Scientist: The target is the putative uncharacterized protein YOL114C from Saccharomyces cerevisiae.

Target sequence: MTTLMGKFKLTGRSPLFVLQPMLHCKKQQFVEEAVRLISNKKIGKKSDFVQARNWVGALNVTGLPLNQFILRYDRASGPGGQNVNKVNSKCTLTLSGLSNCAWIPQEVRNILSSGRFRYYAKGSDSIVIQSDETRSRETNKLKCFEKLVQEIRQTCQFPNDTTAETSKKWNKIKEKANKERLLDKKVHSDKKKNRSKIKFNY

Starting minibinder: HEEEEESEEERERKLDVYLQVMELHREYMGQIDEEDDGYDIVDEIFSMLVNNLERALDNGQGSYEFFQDILDMQKEIFYRYQQIKRAEEEAQQ

Predicted starting complex, target first:
């Protein structure tokens, strides 16, 4: 029975091709390198991005830990000093220590401090938002929190299409690996059966 | 390269080790969540081990110690994988 040697799919394109030389003479090094490859699986695992996306999706003003923010009120920036704008209604909302802010997921903090979030003050590692849109302190305070939530949602859009493509790539890789494994098992079974047939032909 | 003279008893022991490696490959992969990021990498490593023993059997090559070393490496790699997974689960708590 003639088997086409070229039909057996070579695994030379496997990302693990570096391991093959170690197998025969560097067994302890093989194990350590194999473990290193397993440990270095893709950074930004599905669970990390899913948690960050869910956090952003559930974010609203009423859910914010208000005791983590500093509020300050100043004279509004409107036209100079008239009776219309004499109250200290300008609200400045500050969150200090963004890089270490534990109630915000790490992936969200990375984006907010990356320069794409317009309210980030790099020199002080802080979020600073201001509103003087109305004469009411309470209304301007609400506006600051609304700006915070809205801008976080706009800046931290984790693409669902990328997540779907990532899942599709993983499924495709799994299907290919399983197909190769099943083919390897069939080749072994056929070789074992052929050895048994040789015994019967005695 | 040195071809070792091989008794029928030694060939039988090599075959037994090969079958153990194949059985453990199946057993270990059944314990890993298919959605786990490490599933495909572990499966490829274990497939490499199985394929190398299969070639050695077919070509009458390899010492019994080589076959035992492959089995030991497979067990050690899976044990180390389990340690990695436990550490990841503890970090999530």
């Amino acid at each position: 029975m003639t088997t086409l040697m070229g039909k057996f799919k070579l695994t030379g394109r496997s990302p693990l091709f570096v391991l093959q030389p170690m197998l025969h003479c560097k067994k302890q090094q093989f194990v350590e390198e194999a473990v290193r490859l397993i440990s270095n699986k893709k950074i930004g695992k599905k669970s990390d991005f899913v948690q960050a996306r869910n956090w952003v999706g559930a974010l609203n003003v009423t859910g914010l830990p208000l005791n983590q923010f500093i509020l300050r009120y100043d004279r509004a920036s409107g036209p100079g000093g008239q009776n219309v704008n004499k109250v200290n209604s300008k609200c400045t909302l500050t969150l200090s220590g963004l890089s270490n802010c534990a109630w915000i997921p790490q992936e969200v903090r990375n984006i907010l401090s990356s320069g794409r979030f317009r309210y980030y003050a790099k020199g002080s590692d802080s979020i600073v938002i201001q509103s003087d849109e109305t004469r009411s302190r309470e209304t301007n305070k609400l506006k600051c929190f609304e700006k915070l939530v809205q801008e976080i949602r706009q800046t931290c859009q984790f693409p669902n299409d990328t997540t779907a493509e990532t899942s599709k790539k993983w499924n495709k890789i799994k299907e290919k690996a399983n197909k190769e494994r099943l083919l390897d098992k069939k080749v072994h079974s056929d070789k074992k059966k052929n050895r048994s047939k040789i015994k019967f032909n005695y | 390269h040195e071809e070792e003279e091989e008794s029928e008893e030694e060939r039988e022991r090599k075959l037994d080790v090969y079958l153990q490696v194949m059985e453990l490959h199946r057993e270990y992969m059944g314990q890993i969540d298919e959605e786990d990021d490490g599933y495909d990498i572990v499966d490829e490593i274990f497939s490499m081990l199985v394929n190398n023993l299969e070639r050695a059997l077919d070509n009458g090559q390899g010492s019994y110690e080589f076959f035992q070393d492959i089995l030991d490496m497979q067990k050690e790699i899976f044990y180390r994988y389990q340690q990695i997974k436990r550490a990841e689960e503890e970090a999530q708590q």

Colleague: All structures and effects on binding here are computed, not measured.

Scientist: What does D36Q/E88D do, in the binder's loop and helix 3?

Colleague: It ranks about level with the starting design, which remains the parent sequence. It removes one negative charge and shortens another acidic side chain, but neither design docks reliably enough to interpret contacts.

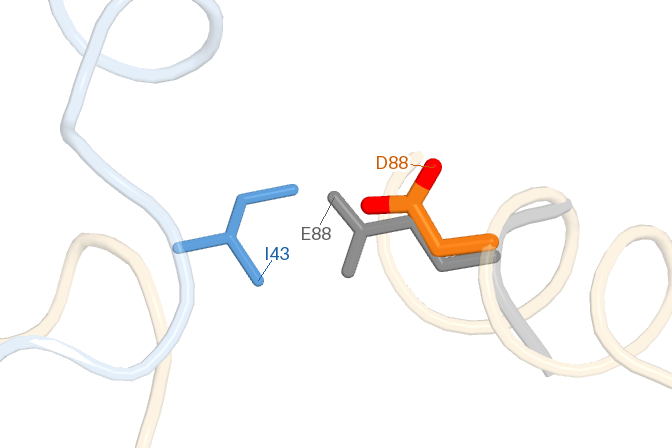
Binder E88D near target I43, with the old side chain gray, the new one orange and target residues blue. Each close-up shows one of several predicted models, with close polar atoms joined by dashes; only those that persist from model to model count as bonds in the text.

Scientist: And D37E/G38S/N52D, in the loop and helix 2?

Colleague: Predicted binding is essentially unchanged. A longer acid, a less flexible backbone and an added charge still leave the binder's placement uncertain.

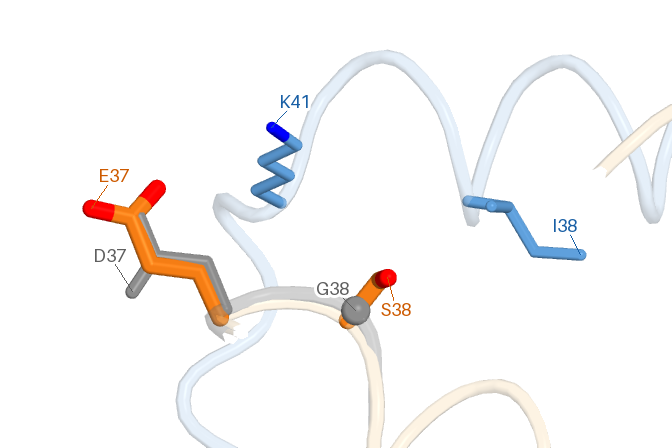
Binder D37E and G38S, with target I38 and K41.

Scientist: What about R80G in helix 3?

Colleague: That is predicted to impair binding. Glycine removes a charged side chain and may destabilize the helix, though there are no dependable contacts to explain the loss.

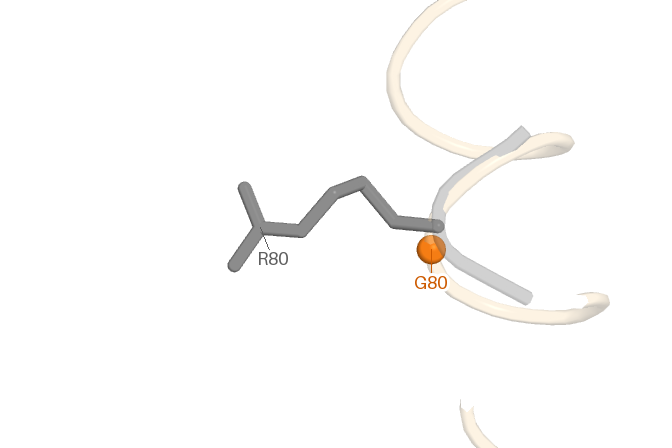
Binder R80G, with no target residue close enough to draw.

Scientist: And F66T, in the same helix?

Colleague: It ranks lower. Threonine gives up an aromatic surface and suits helices less well; either could matter, but the pose remains unresolved.

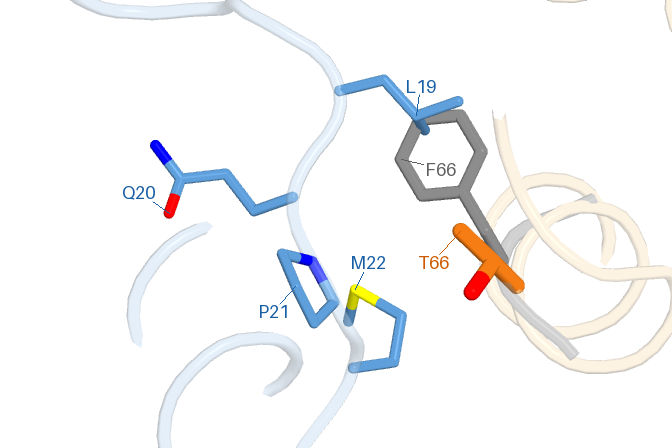
Binder F66T, with target L19, Q20, P21 and M22.

Scientist: How does R26A/I41L fare, across helices 1 and 2?

Colleague: It ranks about the same. Dropping a positive charge and moving a hydrophobic branch yields no clear binding arrangement.

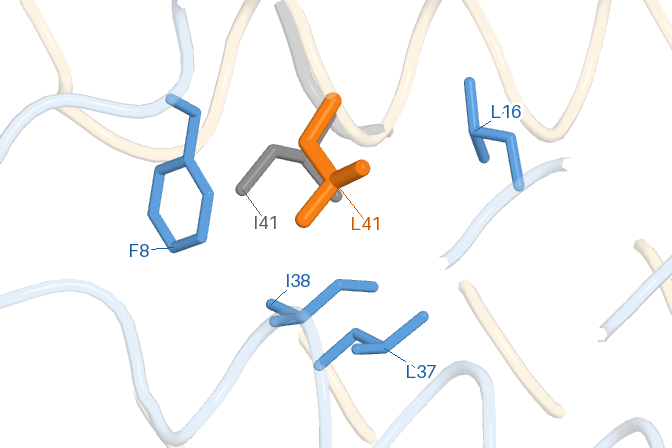
Binder I41L, with target F8, L16, L37 and I38.

Scientist: What about I41M alone?

Colleague: Expected affinity hardly moves. A flexible, unbranched side chain here doesn't settle the docking either.

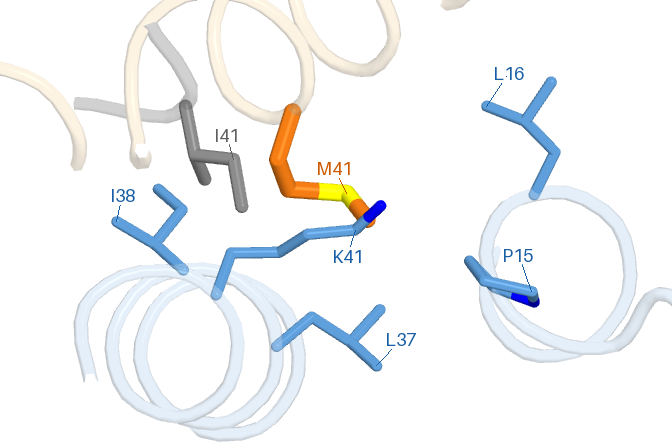
Binder I41M, with target L16, L37, I38 and K41.

Scientist: And D37E/D43I/I45F?

Colleague: This variant is slightly less likely to bind, by the model. Helix 2 loses a charge and gains hydrophobic bulk, but without a trustworthy pose the cause is unclear.

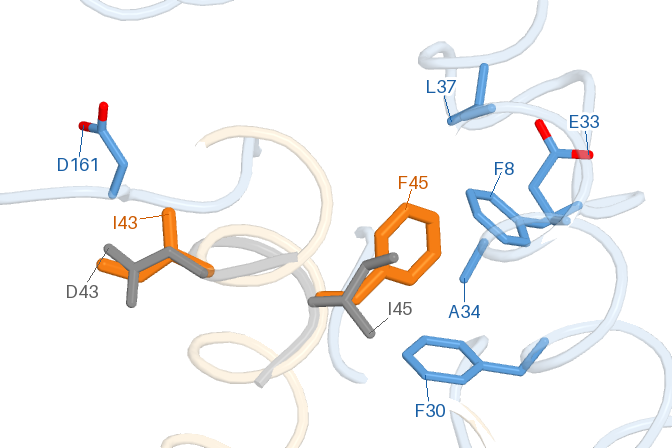
Binder I45F and D43I, with target F30, A34, L37 and D161.

Scientist: What happens with Y18F/H25K/D58E, in helices 1 and 2?

Colleague: It ranks slightly higher and becomes the parent sequence. There is now an interpretable pose: binder F18 and E58 lie against target W170, E58 forms a salt bridge with target K169, and binder K25 grazes target T163. Glutamate's reach and phenylalanine's nonpolar ring plausibly suit this patch, but no substitution can take the credit alone.

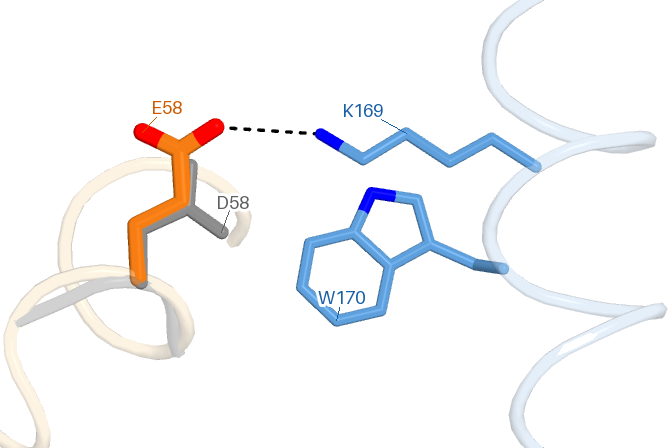
Binder D58E, with target K169 and W170.

Scientist: From that parent sequence, what does N51E do in helix 2?

Colleague: Predicted binding stays about level. The asparagine rests against target F8, whereas the glutamate sits near the like charge of target E165. The pose shifts, and binder E8 gains a salt bridge to target K179 while binder E12 loses one to target R181, so the changes may offset each other.

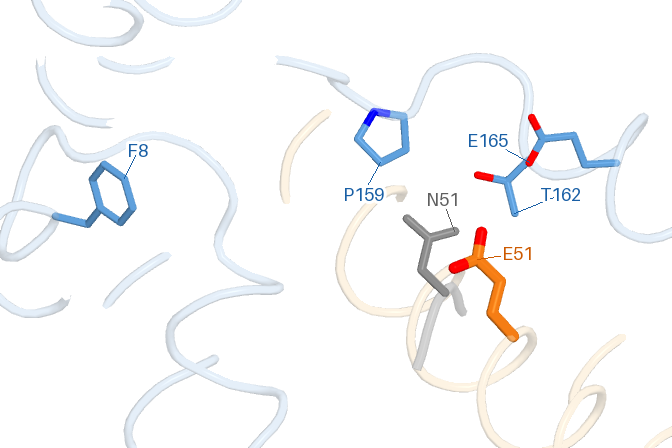
Binder N51E, with target F8, P159, T162 and E165.

Scientist: And E58D, restoring the original aspartate?

Colleague: It ranks about the same, so E58 stays. The shorter acid loses its hold on target K169 and W170, while the binder moves and its E2 pairs with target K191. The salt bridge from position 58 therefore seems dispensable.

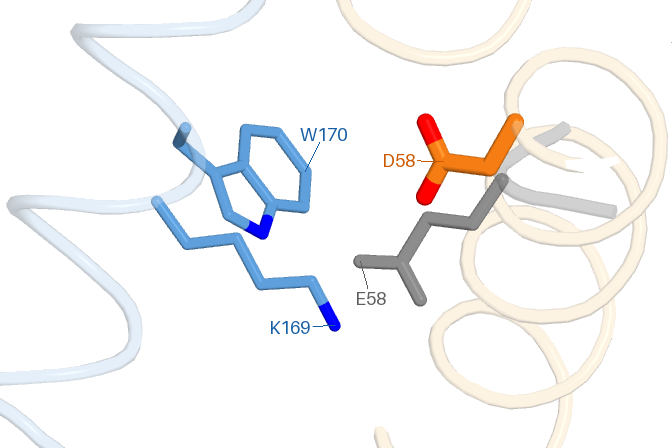
Binder E58D, with target K169 and W170.

Scientist: What about two aromatics in helix 2, M48F/N51Y?

Colleague: They leave expected affinity much as it is. Binder M48 touches target L19 and F30; phenylalanine keeps F30 and reaches target F8, F17 and M22. Binder position 51 moves from target F8 to P15. The shifted pose also loses hydrogen bonds to target Q20 and K46, perhaps cancelling any benefit of the added packing.

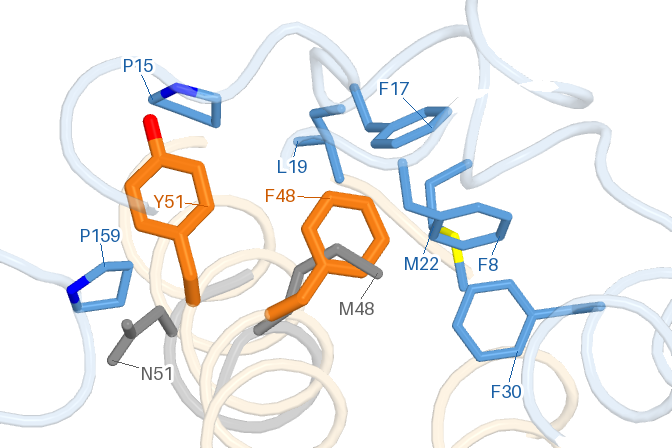
Binder M48F/N51Y, with target F8, P15, F17, M22 and F30.

Scientist: And N52E, also in helix 2?

Colleague: There is no appreciable change in rank. Glutamate stays against target L23 and trades a hydrogen bond with target Q20 for one with H24. The binder repositions, gaining a salt bridge to target D161 but losing those to K174 and R181.

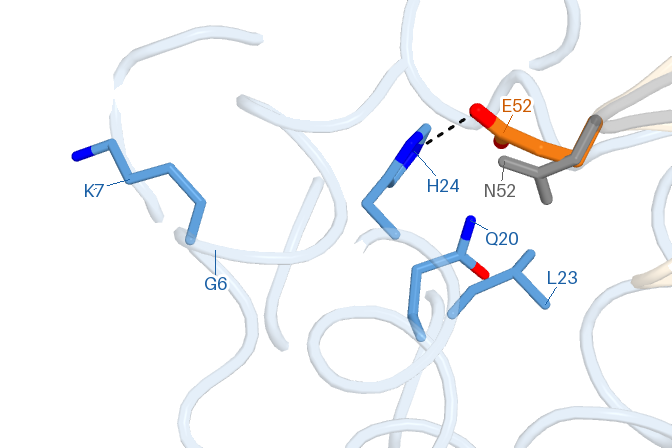
Binder N52E, with target Q20, L23 and H24.

Scientist: What does the reversal F18Y do in helix 1?

Colleague: It is predicted to bind about equally well, and F18 stays. As the pose shifts, the ring leaves target W170 for K174, where tyrosine also makes a hydrogen bond. Either aromatic seems acceptable.

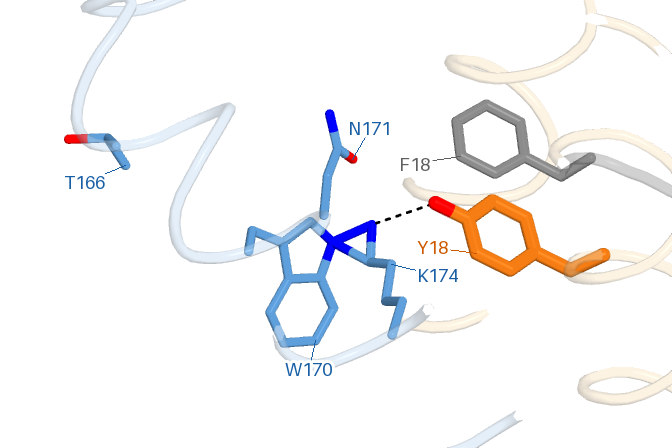
Binder F18Y, with target W170 and K174.

Scientist: And E12L, earlier in that helix?

Colleague: It is expected to enhance affinity slightly and is carried forward. Leucine replaces the salt bridge to target R181 with packing against A177 and R181. Arginine has a hydrocarbon stem as well as a charged tip, which may explain why leucine suits it. Elsewhere, binder L15 meets target I173 and binder I45 meets target L19.

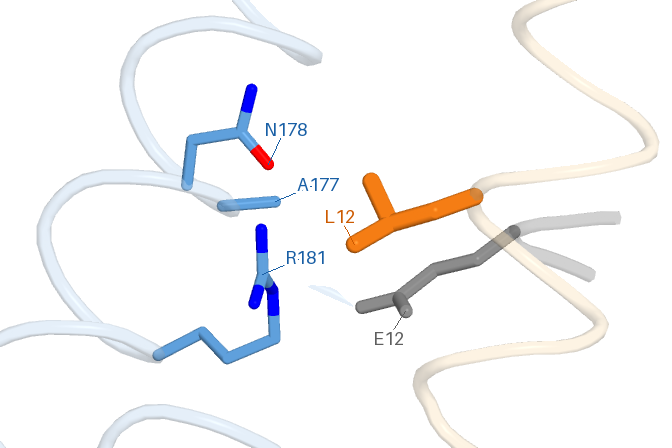
Binder E12L, with target A177, N178 and R181.

Scientist: How does E44M/N52E fare in helix 2?

Colleague: It is predicted to bind far better and becomes the parent sequence. Binder E44 only skims target S14, L16 and F49, whereas methionine settles against F49. Binder E52 keeps the asparagine's contacts with target Q20 and L23, adding packing and a hydrogen bond with H24. Binder K25 also gains a hydrogen bond to target T162.

Since N52E alone makes little difference in an earlier parent sequence, replacing a charge beside hydrophobic residues is a plausible explanation. However, no variant isolates E44M, and the two may work together.

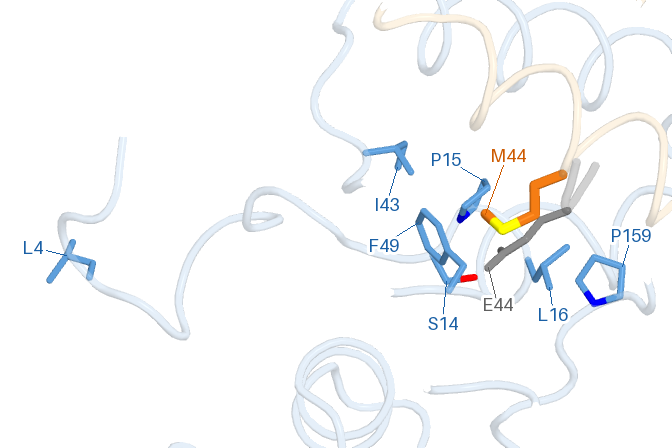
Binder E44M, with target S14, L16 and F49.

Scientist: What about M44L at that position?

Colleague: It is predicted to improve binding slightly, so leucine is kept. It retains target F49 and also nestles against L16 and K46. Its branched shape may fill this site better than methionine's slender chain. Binder D43 also no longer lies close to target D161, possibly easing repulsion.

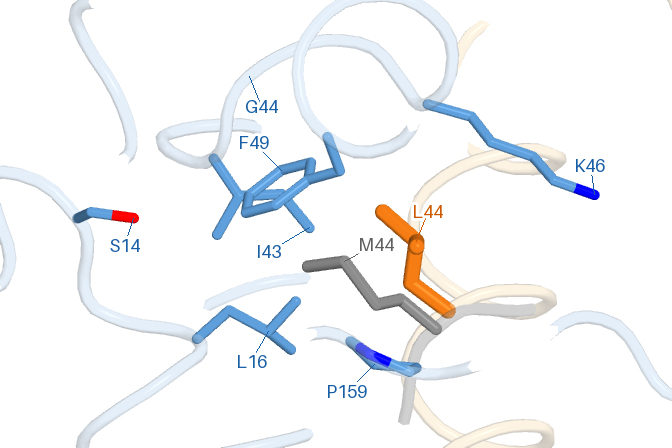
Binder M44L, with target L16, K46 and F49.

Scientist: And V50A/E52Y, further along helix 2?

Colleague: The variant ranks alongside the parent sequence, which stays. Binder position 50 only brushes target T162 with either side chain. Tyrosine reproduces glutamate's packing with target L23 and H24 and its hydrogen bond to H24, suggesting that position 52 doesn't require a charge.

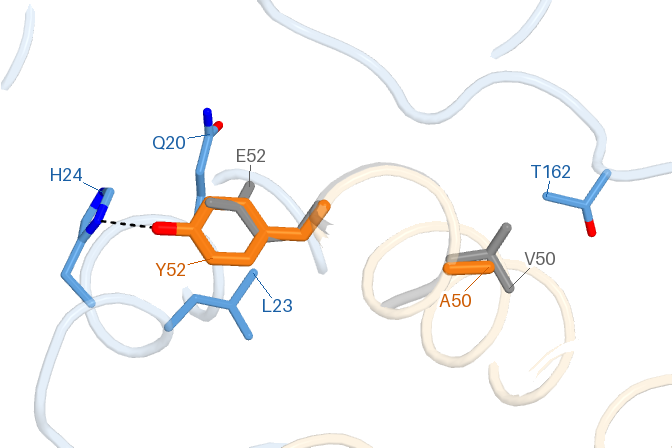
Binder V50A/E52Y, with target L23, H24 and T162.

Scientist: What does K25N/I41V/E54V do, in helices 1 and 2?

Colleague: It is expected to reduce affinity. Binder N25 loses lysine's hydrogen bond to target T162. Binder V54 still touches target W170 but cannot keep glutamate's hydrogen bond to it or the salt bridge to K169. Binder V41 retains the same target neighbors, L37, I38, K41 and I43. Elsewhere, binder L15 and D16 lose their contacts with target K174. The missing polar interactions may explain the drop, but the substitutions cannot be separated.

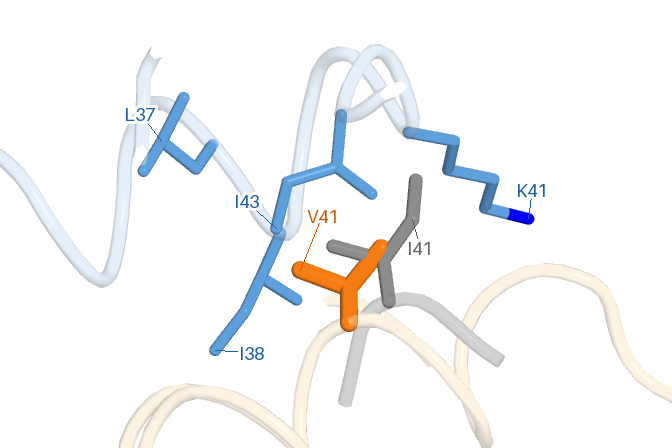
Binder I41V, with target L37, I38, K41 and I43.

Scientist: Which design comes out best overall?

Colleague: The one carrying E12L/Y18F/H25K/E44L/N52E/D58E. It ranks far higher than the start, with moderate confidence in its predicted interface.

Final sequence: HEEEEESEEERLRKLDVFLQVMELKREYMGQIDEEDDGYDIVDLIFSMLVNELERALENGQGSYEFFQDILDMQKEIFYRYQQIKRAEEEAQQ

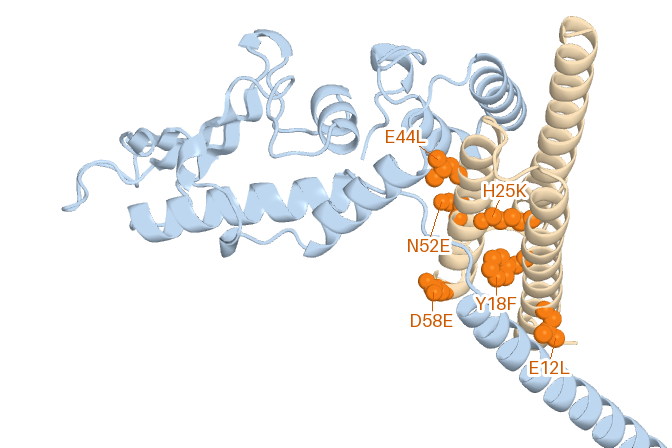
The final complex, with the target pale blue, the binder pale orange and side chains that differ from the start as orange spheres.

Scientist: So what does this target want from a binder?

Colleague: The predictions favor a hydrophobic face on binder helix 2: I41, I45 and M48 cover a target surface including L19, F30, A34 and I38. Binder position 44 suits leucine, or methionine slightly less, against target F49. Position 52 suits a side chain that can both lie against and hydrogen-bond to target H24, such as glutamate or tyrosine.

On helix 1, they favor leucine at 12 near target A177, with binder L15, F18 and L19 around target W170, though tyrosine also serves at 18. Polar partners border these patches, with binder K25 reaching target T162 and binder E54 reaching target K169 and W170. On helix 3, binder F66 meets target H24 and binder R80 pairs with target E32.

The predictions argue against threonine at 66, glycine at 80, and shortening positions 25, 41 and 54 together. Aromatic bulk at 48 and 51 brings no expected gain, so a new contact should always be weighed against what is lost elsewhere.